Interviewer: The target is a MarR family winged helix-turn-helix transcriptional regulator from Rubrobacter.

Target sequence: MNIEGGEALSERLVEDLMSLWRILRGVTNPMKRGEITPQQYWLLRQLWREGPMSIGEIARSLGITQGSATSACQRLERAGMVRRERQAEDERVVLVELTEKGREQYEGWKRRRREVLSGLVSVLDEGEKRELSRLIERVLEAAEERVEEDRR

Starting minibinder: DDDDDDDEDEEEHKKWQINQLKIGVKEFKKLIEEAKKGDKEKEKEAKKMFKELLENIMNLLKSANPENAKILKILLIIVLKSYFKFLNR

Modelled complex:
Amino acid sequence: MNIEGGEALSERLVEDLMSLWRILRGVTNPMKRGEITPQQYWLLRQLWREGPMSIGEIARSLGITQGSATSACQRLERAGMVRRERQAEDERVVLVELTEKGREQYEGWKRRRREVLSGLVSVLDEGEKRELSRLIERVLEAAEERVEEDRR
Amino acid sequence: DDDDDDDEDEEEHKKWQINQLKIGVKEFKKLIEEAKKGDKEKEKEAKKMFKELLENIMNLLKSANPENAKILKILLIIVLKSYFKFLNR
Repeated sequence: MNIEGGEALSERLVEDLMSLWRILRGVTNPMKRGEITPQQYWLLRQLWREGPMSIGEIARSLGITQGSATSACQRLERAGMVRRERQAEDERVVLVELTEKGREQYEGWKRRRREVLSGLVSVLDEGEKRELSRLIERVLEAAEERVEEDRR
Repeated sequence: DDDDDDDEDEEEHKKWQINQLKIGVKEFKKLIEEAKKGDKEKEKEAKKMFKELLENIMNLLKSANPENAKILKILLIIVLKSYFKFLNR
């Protein structure tokens, strides 16, 4: 083993972690996979979290114009992901809500994240999982301490 | 705890939202410059966009962490200064 192994190992570990992050982000994020635009994804997420919303509420929630929100909803409606419904008491009021297809699609993306991570750790035996968990917990504790110091 | 993936999505969403506001502010400043040339239609558009940007920034400030709040306040100042300077031209 080279006498410079400590520094070289640290740099290799950093690169390995960066590579793993890029792979996971690319595999689990539907926006990175090109399956959906960021605007459409965040719109579906808001409806999933909050339930039915007006176009104005969607625009404010996403930080976009009402025109952009209307266009995104029209595209999602054509894809079967949302539906628009005029309120019986005031036909001027239109609420947008997830369809069953839209809800299942969003929840499927959430399940994919956990499934991918489970698959990755499954390549390790029980002892390897235990050791990795211990090491990650140490790094997480150090990271939390840095966050607390920066908030001062 | 329940869902760490939802917390990560929330952070990514906030970054995306702020980026949308930065784009909007840039477009607003261009629109103000066009409205200064006396185009009444552009002036009407500028007033509408001012209201939308103000609403969106104020809404995001309600739940912003300190770092994001700093950025949002800067955007707010830019929008306010640009619009009121235009009105007092």

Designer: All structures and outcomes here come from a structural model, so they are plausible predictions that no measurement has confirmed.

Interviewer: What does E12→L do in the binder's first helix?

Designer: It is predicted to be very harmful. The binder's E12 lies against the target's W42, and with leucine there the model cannot place the binder confidently. Leucine might seem a natural partner for tryptophan, so I infer that glutamate's charge or polarity matters here. The starting design remains the parent, the best so far, on which each variant is built.

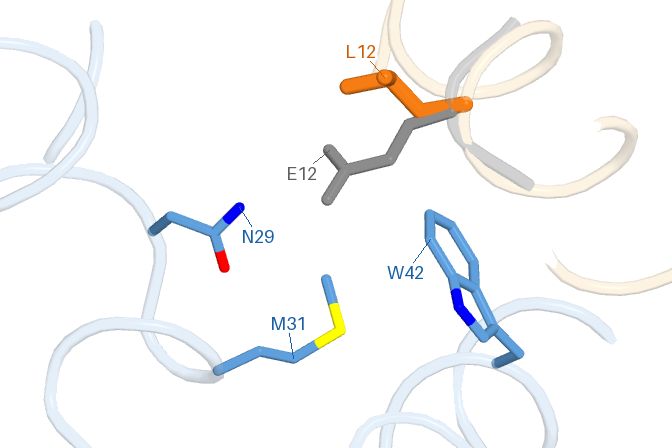
E12→L, laid onto the parent's pose near target N29, M31 and W42, with the old side chain gray, the new one orange and target residues blue. Each close-up shows one of several predicted models, with close polar atoms joined by dashes; only those that persist from model to model count as bonds in the text.

Interviewer: How about H13→F + Q17→R, in the same helix?

Designer: That pair is also predicted to do great harm. In the parent, H13 rests on target W42, while Q17 hydrogen-bonds to the backbone of target S61 and touches L62. The variant has no reliable pose, so I cannot describe new contacts or say which substitution is responsible.

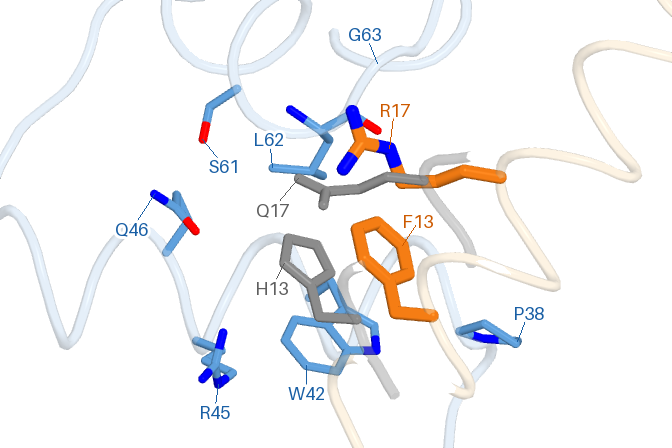
H13→F + Q17→R, with target W42, Q46, S61 and L62.

Interviewer: And E10→N + M49→A, one in each of the first two helices?

Designer: The prediction is that they are harmful. Binder E10 forms a salt bridge with target R45, which neutral asparagine reduces to a hydrogen bond. Binder position 49 has no stable contact with the target either way. Elsewhere, binder D6 gains a salt bridge to target K110, and binder L21 leaves target G63. The lost charge is a plausible cause, but shortening the methionine could matter too.

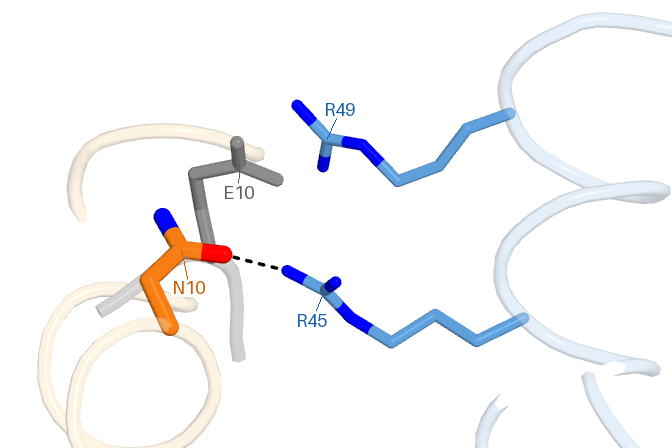
E10→N, with target R45 and R49.

Interviewer: What happens with D4→E + N56→H?

Designer: This variant is expected to be harmful, and its placement becomes uncertain. D4, in the binder's opening loop, has no lasting target contact. N56, in the second helix, sits against target G63 and hydrogen-bonds to the backbone of I64. A histidine ring may fit that loop poorly, although the two substitutions are not separated.

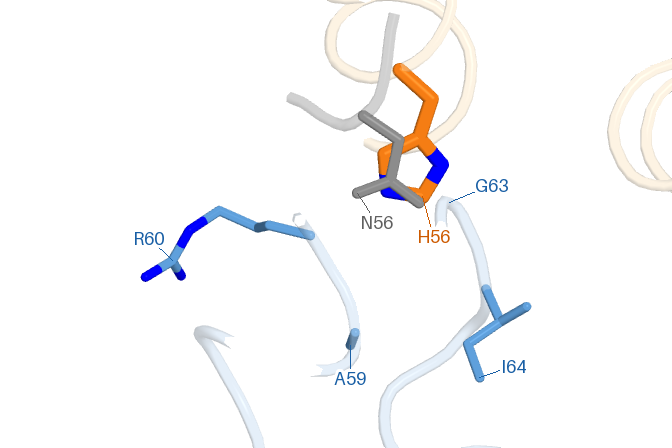
N56→H, with target A59, R60, G63 and I64.

Interviewer: Next is W16→F + N59→Q.

Designer: Together they are predicted to be harmful. Binder W16 spreads across target P38, Q39, W42, L62 and I64, and the smaller phenylalanine no longer reaches I64. In the second helix, binder N59 hydrogen-bonds to the backbone of target R60, whereas glutamine finds no stable partner. Either loss could contribute.

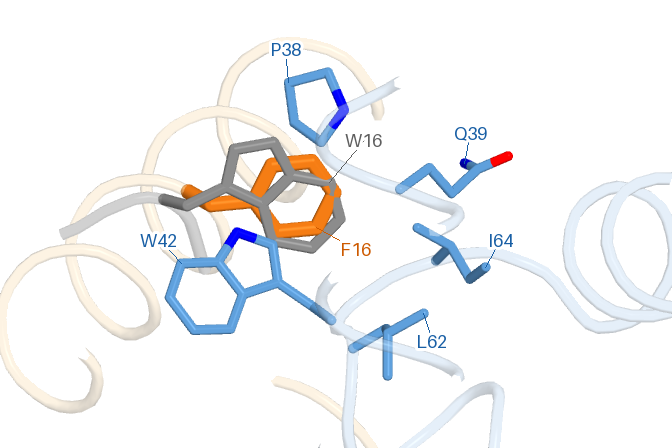
W16→F, with target P38, Q39, W42, L62 and I64.

Interviewer: What about D3→G + D9→E?

Designer: They are predicted to be helpful, and this variant becomes the parent. Binder D9, in the first helix, hydrogen-bonds to target Y41, touches W42 and pairs with R113. Glutamate, longer by a methylene, keeps the Y41 and W42 contacts, moves its salt bridge to R45, and lies along both Y41 and R45.

Glycine removes the binder loop's salt bridge from position 3 to target K110, but binder D6 takes up that partner. Binder W16 also slips off target I64. Glutamate's reach is an appealing explanation, though the credit belongs to the pair.

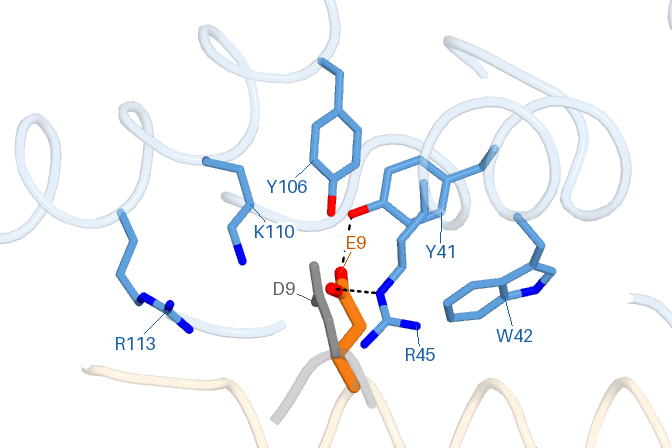
D9→E, with target Y41, W42, R45, K110 and R113.

Interviewer: Now L60→I, alone, in the binder's second helix?

Designer: The model predicts a helpful change, so it is carried forward. Leucine only grazes target R60 and S61, and isoleucine extends that light touch to L62 and G63. Binder E8 gains a salt bridge to target R113, while binder Q17 loses contact with target L62. Branching nearer the backbone may subtly reseat the helix, but such faint contacts do not settle the reason.

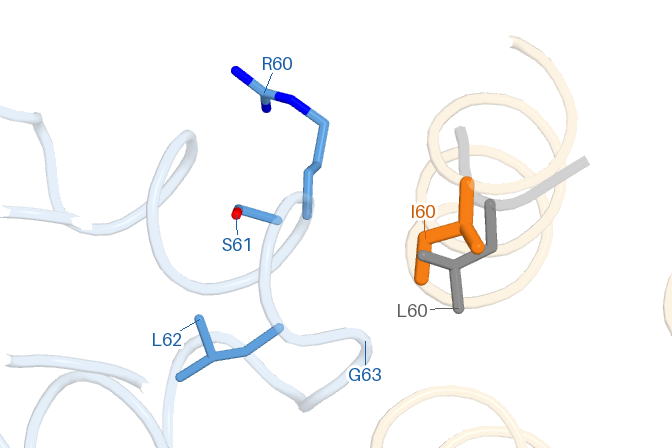
L60→I, with target R60, S61, L62 and G63.

Interviewer: How does E10→D + E52→N fare?

Designer: It is predicted to be very harmful. Aspartate at binder position 10 keeps the salt bridge to target R45 and adds another to R49. Binder E52, in the second helix, brushes target T65 and Q66, and asparagine loses that touch. The bridge from binder E8 to target R113 also disappears. These contacts do not readily explain so large a drop.

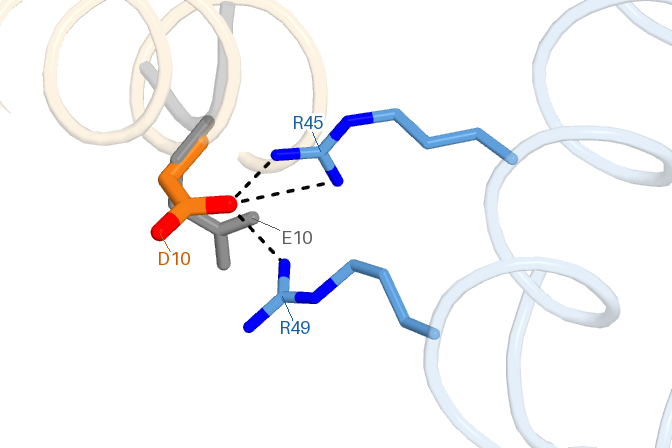
E10→D, with target R45 and R49.

Interviewer: And E12→S + Q17→R?

Designer: Again the prediction is severe harm, with no dependable pose. The parent uses E12 against target W42 and Q17 to bond with the backbone of target S61. Serine, like leucine earlier, removes the charge at position 12, and arginine brings a positive charge toward an arginine-rich target surface. Either could be the trouble.

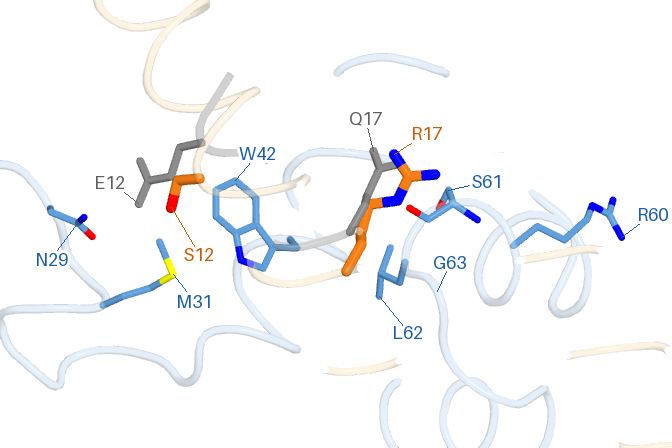
E12→S + Q17→R, with target W42, R60, S61 and L62.

Interviewer: What follows from E10→R + E52→L?

Designer: A strongly harmful result is predicted, and the model finds no convincing placement. The binder's acid facing target R45 becomes a base, which probably turns attraction into repulsion. Leucine also replaces the acid beside target T65 and Q66 with a nonpolar group, so the charge reversal cannot take all the blame.

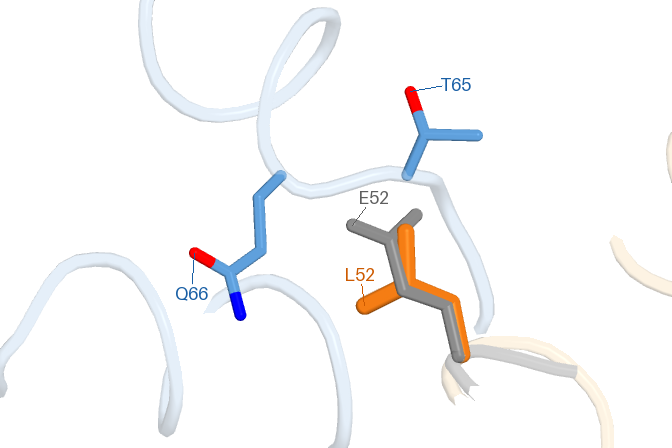
E52→L, laid onto the parent's pose near target T65 and Q66.

Interviewer: What does W16→Y do by itself?

Designer: It is predicted to be very harmful. Tyrosine still touches target P38, Q39, W42 and L62. Binder H13 even gains hydrogen bonds to target Q46 and the S61 backbone, though binder N59 loses its bond to the backbone of target R60. The contacts alone hardly explain the size of the effect. Since phenylalanine also appeared in a poorer variant, I infer that this largely nonpolar patch prefers tryptophan's broad ring.

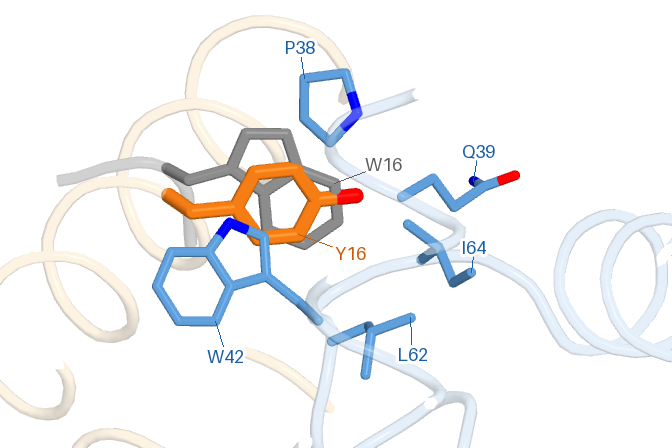
W16→Y, with target P38, Q39, W42, L62 and I64.

Interviewer: And E10→D on its own?

Designer: That is predicted to be harmless, with essentially no change, so the parent stays. Aspartate holds target R45 and adds a salt bridge to R49 without apparent benefit. Either acid seems to serve. This also points to E52→N, alone or in combination, as the source of harm when the two came together on this same parent.

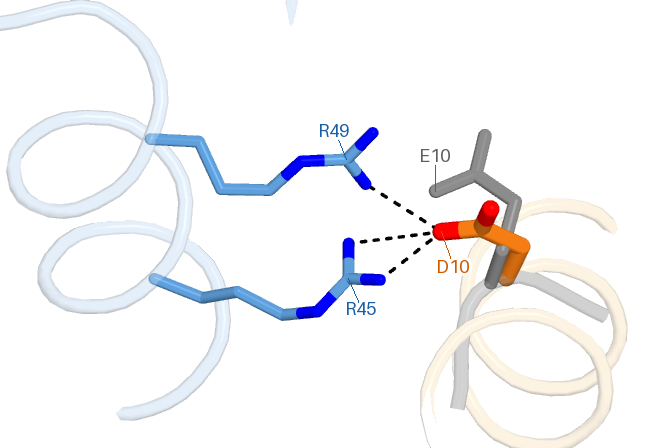
E10→D, with target R45 and R49.

Interviewer: What about H13→F + N59→Y?

Designer: The pair is predicted to be helpful and gives us a new parent. Where the binder's histidine touched only target W42, phenylalanine also reaches Q46 and L62. The binder's tyrosine gives up asparagine's hydrogen bond to the backbone of target R60, but lies against R60 and S61. Broader packing may outweigh that bond, though neither ring's share is isolated. Since phenylalanine is accommodated here, Q17→R looks the likelier problem in their earlier pairing, albeit on a different parent.

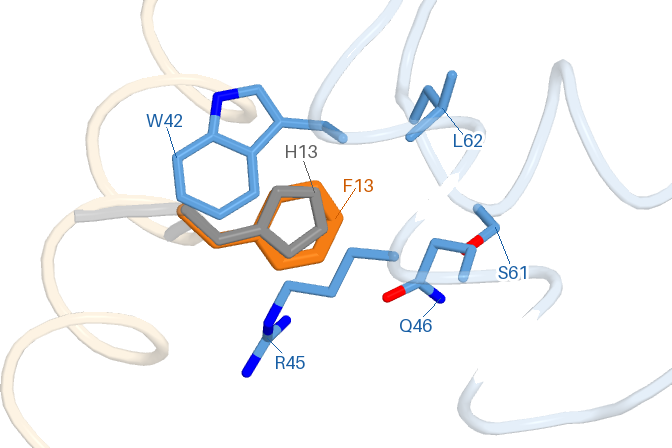
H13→F, with target W42, Q46 and L62.

Interviewer: From there, E10→Q + F13→V?

Designer: Substantial harm is predicted. Glutamine, like asparagine before it, offers target R45 a hydrogen bond in place of a salt bridge. Valine keeps target W42 but falls short of Q46 and L62. Binder W16 and Q17 regain target I64 and L62, respectively, which apparently cannot make up for losing both the charge and the ring.

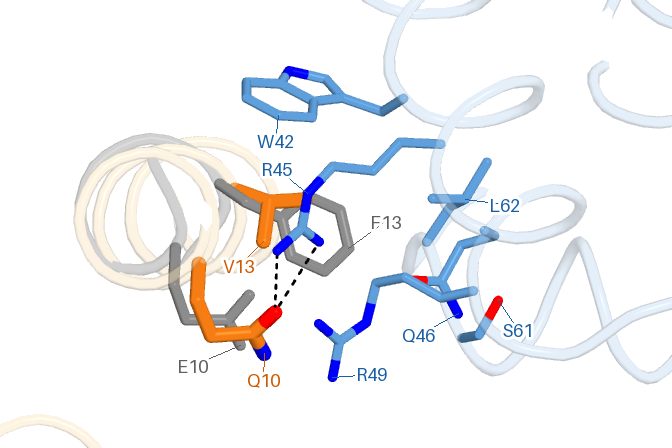
E10→Q + F13→V, with target W42, R45, Q46 and L62.

Interviewer: And F13→L + N56→W?

Designer: This is predicted to be very harmful as well. Leucine, like valine, reaches only target W42. Tryptophan touches target R60, I64 and T65, but loses asparagine's contact with G63 and its hydrogen bond to the I64 backbone. Binder E9 also comes off target W42, and binder L21 off target G63. Bulk at position 56 may push the binder away from that loop, although the leucine could contribute too.

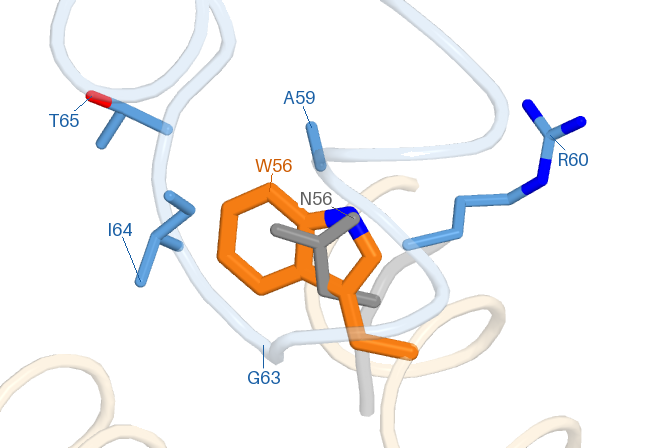
N56→W, with target R60, G63, I64 and T65.

Interviewer: Which design comes out best overall?

Designer: The one carrying D3→G + D9→E + H13→F + N59→Y + L60→I. It is predicted to be far better than the start, with a confidently modelled interface.

Final sequence: DDGDDDDEEEEEFKKWQINQLKIGVKEFKKLIEEAKKGDKEKEKEAKKMFKELLENIMYILKSANPENAKILKILLIIVLKSYFKFLNR

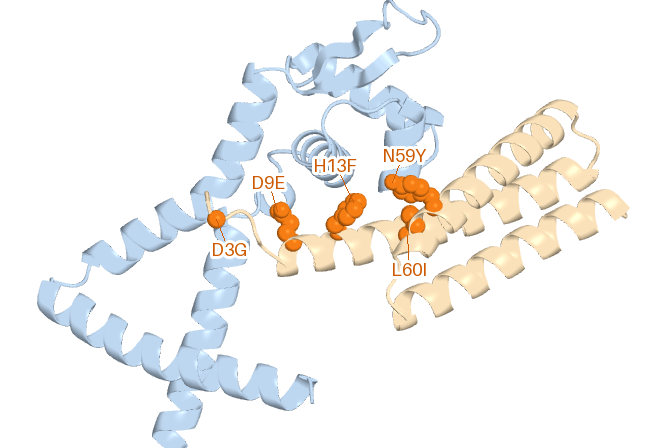
The whole final complex, with the target pale blue, the binder pale orange and side chains that differ from the start as orange spheres.

Interviewer: What does this target want from a binder?

Designer: The predictions favor acids facing its arginines and aromatic rings around its W42 and L62. In the final model, binder E9 and E10 pair with target R45, and E9 also hydrogen-bonds to target Y41 and Y106. Aspartate serves about equally at binder position 10. Binder E12 touches target W42 and now pairs with R25, which may explain why its charge seems important. Binder F13 and W16 cover target W42 and L62, with F13 extending to Q46 and W16 to P38 and Q39.

Along the target's stretch from R60 to I64, the predictions favor modest polar side chains that bond to backbone: binder Q17 to target S61, and binder N56 to target I64. Binder Q20, L21 and Y59 add packing there, and isoleucine is preferred to leucine at binder position 60.

The clearest substitutions to avoid in the binder are E12→L and W16→Y, each predicted to be very harmful alone. With less certainty, because they came in pairs, the predictions also disfavor losing the acid at 10 or 52, aliphatic side chains at 13, arginine at 17 and rings at 56.